The target was a ChuX/HutX family heme-like substrate-binding protein from Betaproteobacteria.

Target sequence: MREDAVEQLLRRAAAIEAPIMVFAGNGGMIQIHTGPVRNVQVVGDWLNVLDPDFNLHLRTDLIAEAWVTRKPGDNGVVSSLELFDERGESLATFFGERKPGRPERAEWVKLLGELPPQEKADVA

Starting minibinder sequence: GLPVRIIEKGDNWIIIVREGGDVEIERVPRHDIRRAQRELAELVAMFVKDAVVLLTRDPNDPNRYNIVLTLDDGTIFRFRVRALQ

Predicted complex (target, then binder):
Amino acid sequence: MREDAVEQLLRRAAAIEAPIMVFAGNGGMIQIHTGPVRNVQVVGDWLNVLDPDFNLHLRTDLIAEAWVTRKPGDNGVVSSLELFDERGESLATFFGERKPGRPERAEWVKLLGELPPQEKADVA
Amino acid sequence: GLPVRIIEKGDNWIIIVREGGDVEIERVPRHDIRRAQRELAELVAMFVKDAVVLLTRDPNDPNRYNIVLTLDDGTIFRFRVRALQ
């Protein structure tokens, strides 16, 4: 399920204290946060991160598609979880923390590989 | 001031750095402007804890955009982007 994938990702990243990069926004702006997340709570349709240094409030009922993407980067493959609404607009994107000149963290790749399968017609 | 071209990235655009630290990116295909914003965001995320990357259109020039980067310490960078006509 689309909502289940992002909740599982955030809860598992919190459990192992894996730092992540979170992009939220639209074509007019992108807010960026990098670091571990800790306090993940679901309230109704909202998936929330409620850390002192980071608040995220995501309407999971608006997620139409969730994609694990892999693209080439200067230091190897870069993997992300991308969330889209029913019009195909990006809601949020999640990466593992990266340092300049270094590949993505191995624990991030493992977390993405452990997510429940997406609908195959949407993940091609 | 005289433009300084630093390095061409990709086939269709040129980065110009002007006196005073302003950065211009020219010849960006219009459909790539949001990608340029996204790529800047991905780069910045490796160096800072928090940032906002704003994309605005110049009200006086429909072919010019600004990518405005605001860091958590209040520092602001402006990347002026000129779209292909």

The structures and the effects on binding were all computed rather than measured, and reflect how a predictive model judged each interface.

## Mutant 1

The Q37->L/D50->N mutant was predicted to bind more weakly than its parent, the starting design. In the binder's helix, L37 lay against target I30 as Q37 had, and in its fourth strand, N50 kept the hydrogen bond from D50 to target H33. Binder E42 even gained a salt bridge to target R98, and binder L55 settled against target G28. These contacts did not explain the decline, and neither substitution was kept.

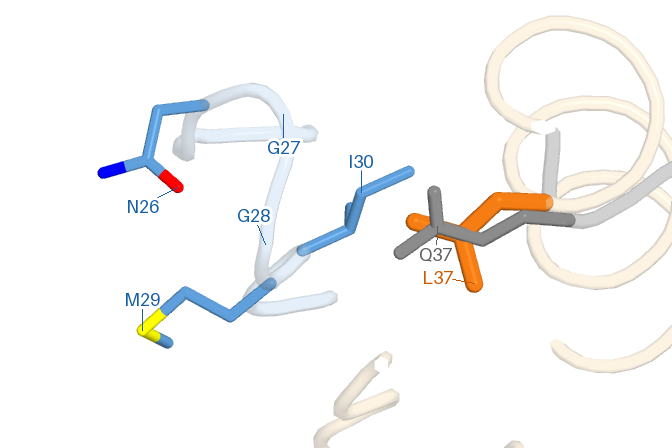
Binder Q37->L beside target N26 to I30, with the old side chain in gray, the new one in orange and target residues in blue. In every panel, a dashed line is a polar contact in that particular model; the discussion ignores those that don't recur across predictions.

## Mutant 2

When R38->K/L55->P was assessed, predicted binding fell far below the parent's, and the complex could not be modelled reliably. Helical R38 had rested on target F23 and formed a salt bridge with target E82, while L55 had made a backbone hydrogen bond to target G28. Lysine preserves the charge, but proline lacks an amide hydrogen and fits strands poorly, so disturbed backbone pairing was one possible cause.

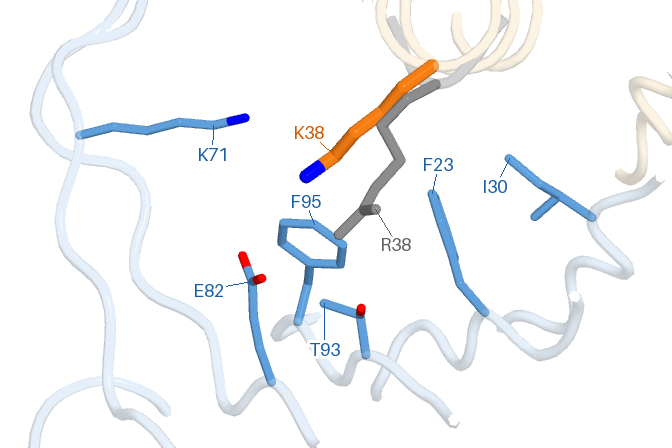
Binder R38->K, overlaid on the parent's pose, near target F23, E82, T93 and F95.

## Mutant 3

The binder was changed by V53->Y/L55->F, and a severe impairment of binding was predicted. Both positions lay in the fourth strand, whose backbone paired with target I30 and G28. The mutant's placement was uncertain, but aromatic rings may have been too bulky where the chains ran so close together.

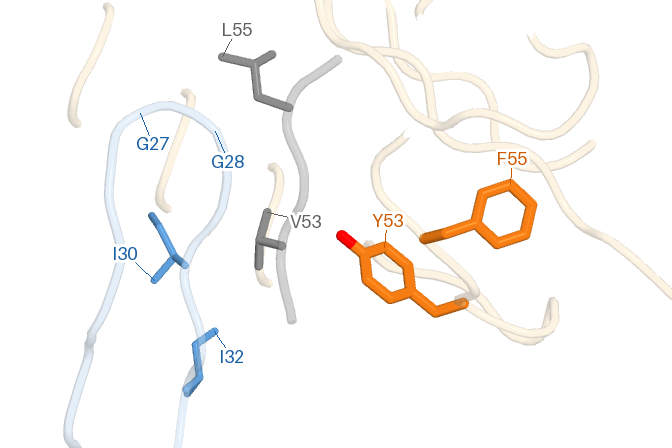
Binder V53->Y/L55->F, overlaid on the parent's pose, beside target G27, G28, I30 and I32.

## Mutant 4

Set against the parent, R38->T/F47->M was a much weaker predicted binder, with no dependable binding geometry. Threonine is a poor helix former and perhaps too short to cover target F23 as R38 had. At the end of the helix, methionine removed the ring that had met target P100, and aromatic rings make good partners for proline. Either change could have been responsible.

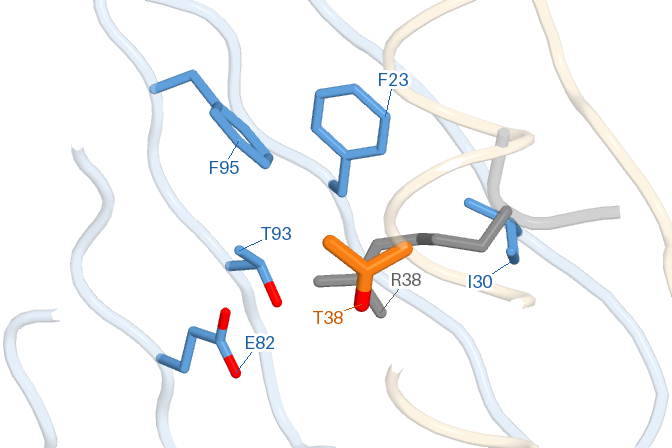
Binder R38->T near target F23, I30, E82, T93 and F95.

## Mutant 5

For E42->N/V48->H, computed binding was far weaker than the parent's, and no trustworthy arrangement emerged. From the helix, E42 had touched target F23 and F95 while forming a salt bridge with target K71. Asparagine, shorter and neutral, probably could not fill both roles. Binder V48, in the following loop, had only grazed target T34, and the effect of replacing it could not be separated.

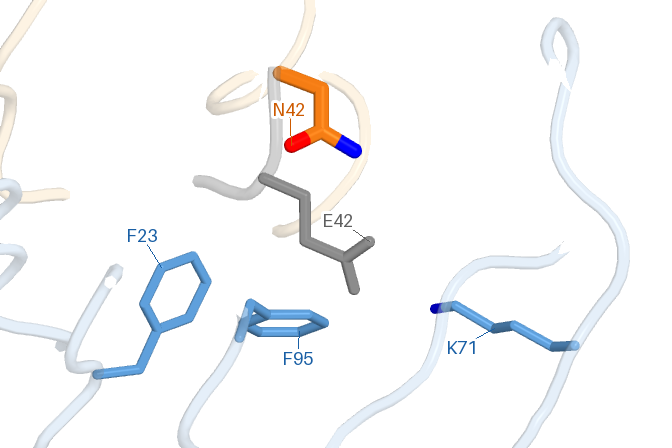
Binder E42->N, overlaid on the parent's pose, near target F23, K71 and F95.

## Mutant 6

The substitutions E42->D/D50->E brought a large predicted loss of binding and left the binder's position unresolved. Both preserved charge, shortening the helix side chain that faced target K71 and lengthening the strand side chain that bonded to target H33. Negative charge alone was therefore insufficient, and side-chain reach seemed to matter.

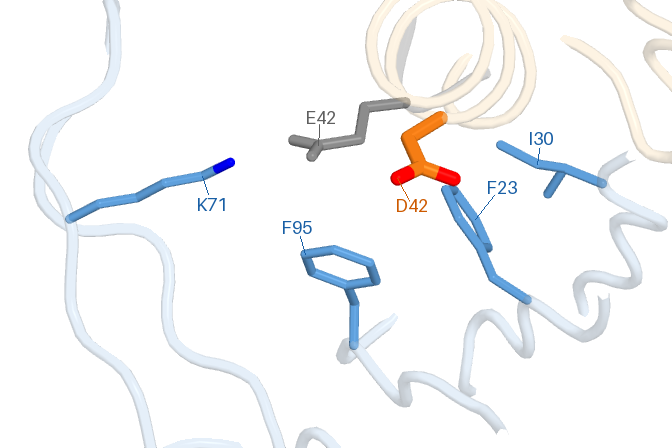
Binder E42->D, overlaid on the parent's pose, near target F23, I30, K71 and F95.

## Mutant 7

Compared with the parent, E42->P/V48->R was expected to bind much more weakly. Without a credible model of the complex, the cause could only be inferred. Proline removed the carboxylate that had paired with target K71 and probably distorted the helix as well. Arginine added bulk and charge to the binder loop beside target T34.

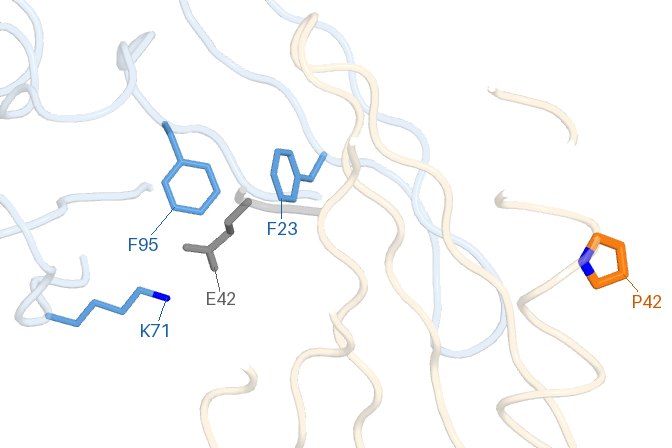
Binder E42->P, overlaid on the parent's pose, near target F23, K71 and F95.

## Mutant 8

Predicted binding of V53->I/L55->Q fell well short of the parent's, and the chains were not convincingly placed. Isoleucine retains the branched shape that suits the strand pairing with target I30, whereas glutamine put a polar group in place of leucine near target G28. Every mutant so far that replaced binder L55 had fared badly, suggesting that its side chain mattered, perhaps by supporting the strand.

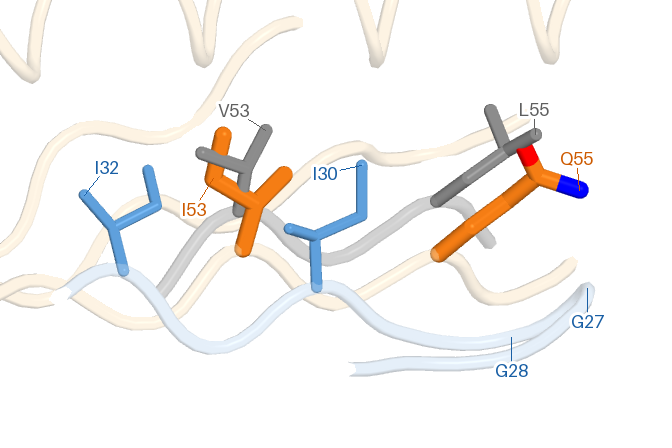
Binder V53->I/L55->Q beside target G27, G28, I30 and I32.

## Mutant 9

With A41->L/L54->F, the predicted effect was a sharp drop in binding, and no reliable complex was obtained. The methyl group of helical A41 had nestled among target F23, I30 and I32, where leucine probably had too little room. Binder L54 had leaned on target M29 from the fourth strand, and enlarging it may also have contributed.

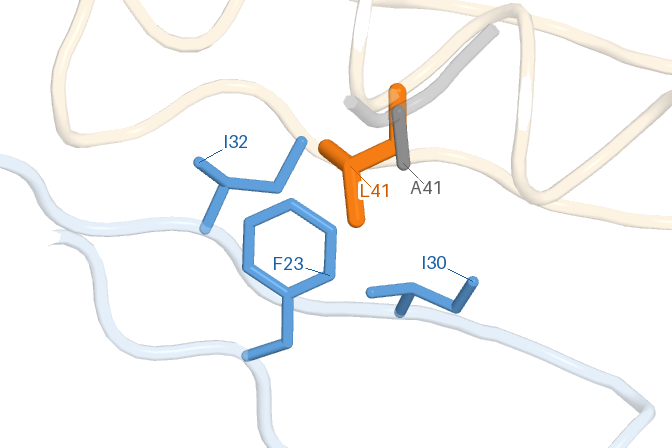
Binder A41->L, overlaid on the parent's pose, among target F23, I30 and I32.

## Mutant 10

The R34->E/A41->L mutant also bound far more weakly than the parent in the prediction, and its orientation remained in doubt. Helical R34 had formed a salt bridge with target E89, which glutamate would instead repel. The recurrence of A41->L again suggested crowding against target F23, I30 and I32, although it was not tested alone.

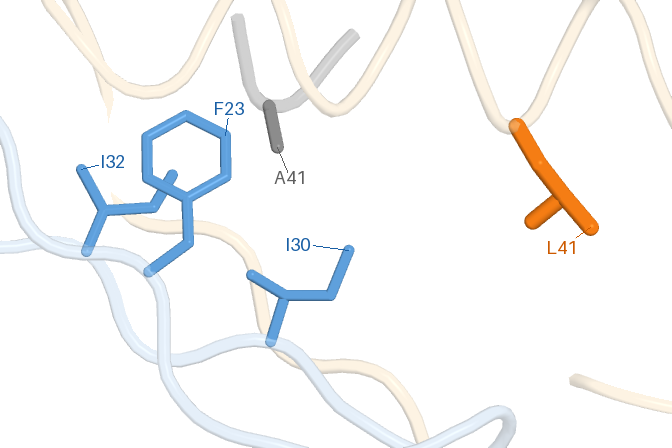
Binder A41->L, overlaid on the parent's pose, with target F23, I30 and I32.

## Mutant 11

Binding of E42->H/D50->E was modelled as weaker than the parent's. H42 touched target M21, F23, V78 and F95 but made no salt bridge to target K71, and binder R38 lost its hold on target F23 and E82. E50 still hydrogen-bonded to target H33.

Because the much weaker mutant 6 also carried D50->E, histidine appeared better tolerated than aspartate at position 42, perhaps because it covered more nonpolar surface. Glutamate, with both reach and charge, stayed in the parent.

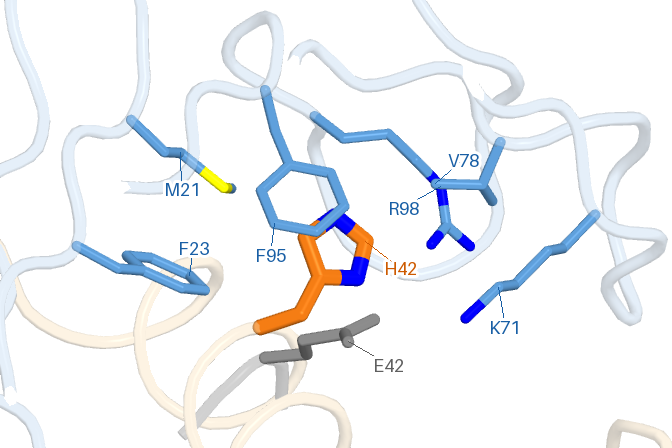
Binder E42->H among target M21, F23, K71, V78, F95 and R98.

## Mutant 12

Introducing R38->Y/K49->D impaired predicted binding. Y38 gave up target F23 and E82 for contact with target I30 and a hydrogen bond to target S90. In the binder loop, D49 kept the backbone bond to target T34 but lost the contact with target H33 and the salt bridge to target D53, which now bore the same charge.

Binder A41 also parted from target I32, and binder L55 lost its bond to target G28. Gains elsewhere, including a salt bridge from binder E42 to target R98, apparently did not compensate, and the parent was retained.

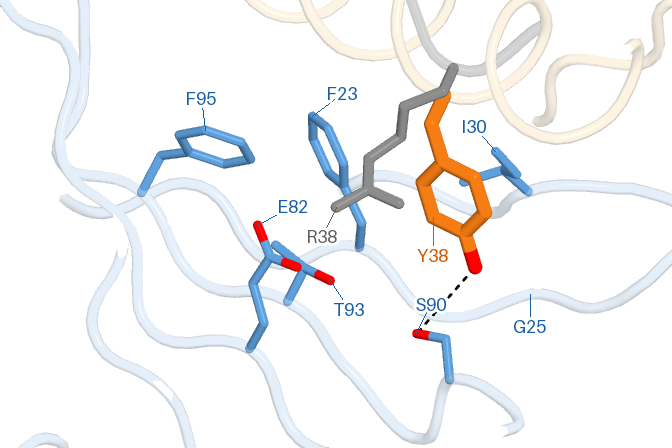
Binder R38->Y near target F23, I30, E82, S90, T93 and F95.

## Mutant 13

Relative to the parent, R34->Y/A41->S was a far poorer predicted binder and could not be positioned with confidence. Tyrosine could not form the salt bridge to target E89, and serine brought a hydroxyl toward the nonpolar target F23, I30 and I32. Taken with the leucine mutants, this suggested that position 41 needed to be both small and nonpolar.

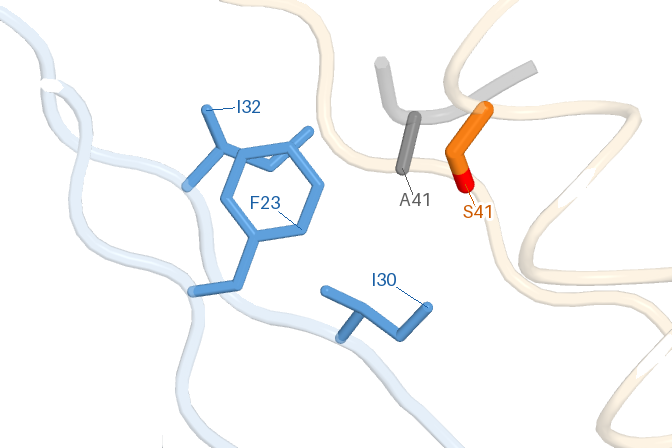
Binder A41->S, overlaid on the parent's pose, among target F23, I30 and I32.

## Mutant 14

For K9->D/Q37->L, computed binding was far stronger than the parent's, and this mutant became the new parent. Position 9, in the binder's first strand, had no consistent target contact before or after. L37 met target I30 as glutamine had, offering it a wholly nonpolar partner. New contacts came from the binder's third strand, where D22 and E24 lay against target P100 and E24 hydrogen-bonded to the backbone of target G101.

The charge reversal may have acted indirectly, but the contacts did not show how. Since Q37->L had also appeared in the weaker mutant 1, neither substitution could take sole credit.

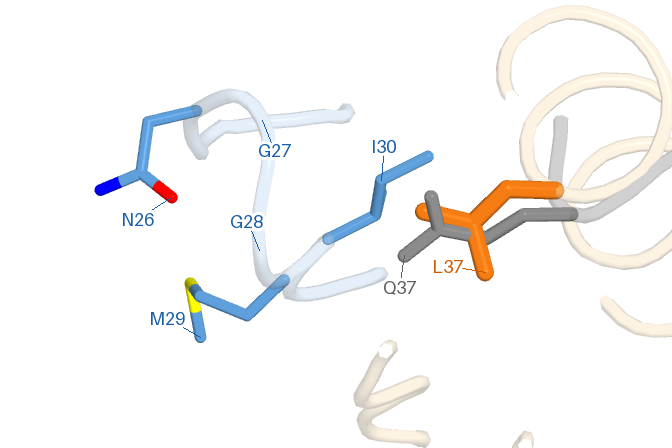
Binder Q37->L beside target N26, G27, G28, M29 and I30.

## Mutant 15

Adding K49->T/A51->K to the new parent greatly reduced predicted binding and left no well-defined complex, so both were dropped. Binder K49 and A51 had made backbone hydrogen bonds to target T34 and I32, respectively, and A51 had also fitted against the I32 side chain. A long, charged lysine may have obstructed that close approach, although threonine could also have altered the loop leading into the strand.

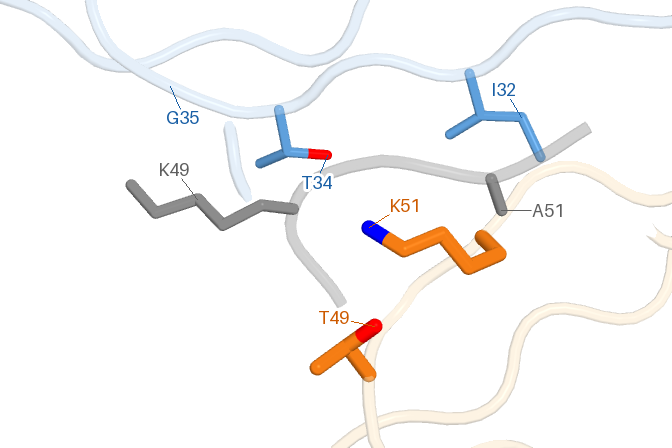
Binder K49->T/A51->K, overlaid on the parent's pose, beside target I32, T34 and G35.

## Mutant 16

The R38->M/V53->I mutant was predicted to bind more tightly than the parent, and both substitutions were kept. M38 gave up the salt bridge to target E82 but spread across target F23, T93 and F95, a surface that seemed to suit a flexible, uncharged chain. I53 preserved the backbone bond to target I30 and newly reached target I32.

Binder R34 exchanged its salt bridge with target E89 for a hydrogen bond to the backbone of target G27, and binder E42 left target F23. Better nonpolar packing plausibly outweighed these losses, though the shares of the two substitutions were unknown. The presence of V53->I here cast further suspicion on L55->Q in mutant 8.

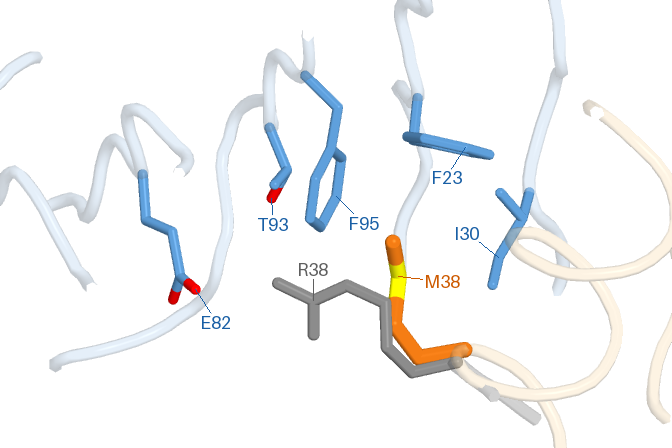
Binder R38->M near target F23, I30, E82, T93 and F95.

## What the target favored

The best design carried K9->D/Q37->L/R38->M/V53->I. Its interface was modelled with confidence, and its predicted binding was far stronger than that of the starting design.

Final sequence: GLPVRIIEDGDNWIIIVREGGDVEIERVPRHDIRRALMELAELVAMFVKDAVILLTRDPNDPNRYNIVLTLDDGTIFRFRVRALQ

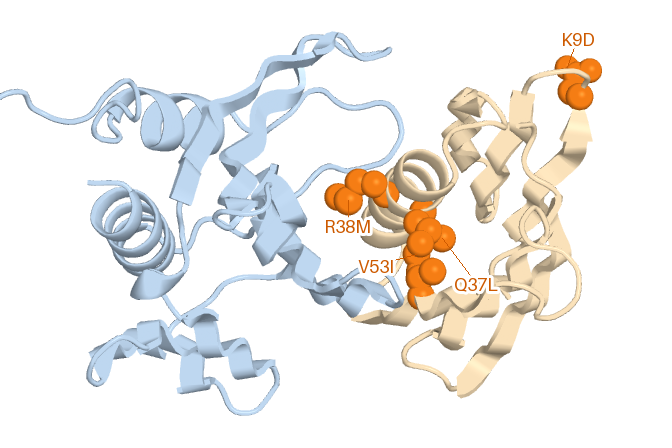
The final complex, with the target in pale blue, the binder in pale orange and the side chains that differ from the start as orange spheres.

The predictions favored a binder that paired a strand with the target and laid a helix over the adjacent nonpolar surface. The backbones of binder K49, A51, I53 and L55 bonded to target T34, I32, I30 and G28. Along this stretch, the preferred side chains were lysine at 49 facing target D53, aspartate at 50 bonding to target H33, alanine at 51, a branched aliphatic residue at 53 and leucine at 55.

In the helix, the best model had small alanines at 41 and 45 against target F23, leucine at 37 against target I30, and methionine at 38 over target F23, T93 and F95. Glutamates at 39 and 42 met target K71, with E42 also reaching target R98. Binder M46, F47, D22 and E24 gathered around target P100, while D9 belonged to the favored design without a steady contact of its own.

Although substitutions were only tested in pairs, the predictions argued against bulk or polarity at binder position 41, a long charged residue at 51, proline in the helix or the paired strand, and replacing binder E42, K49 or L55. The salt bridges to target E82 and E89, by contrast, appeared dispensable.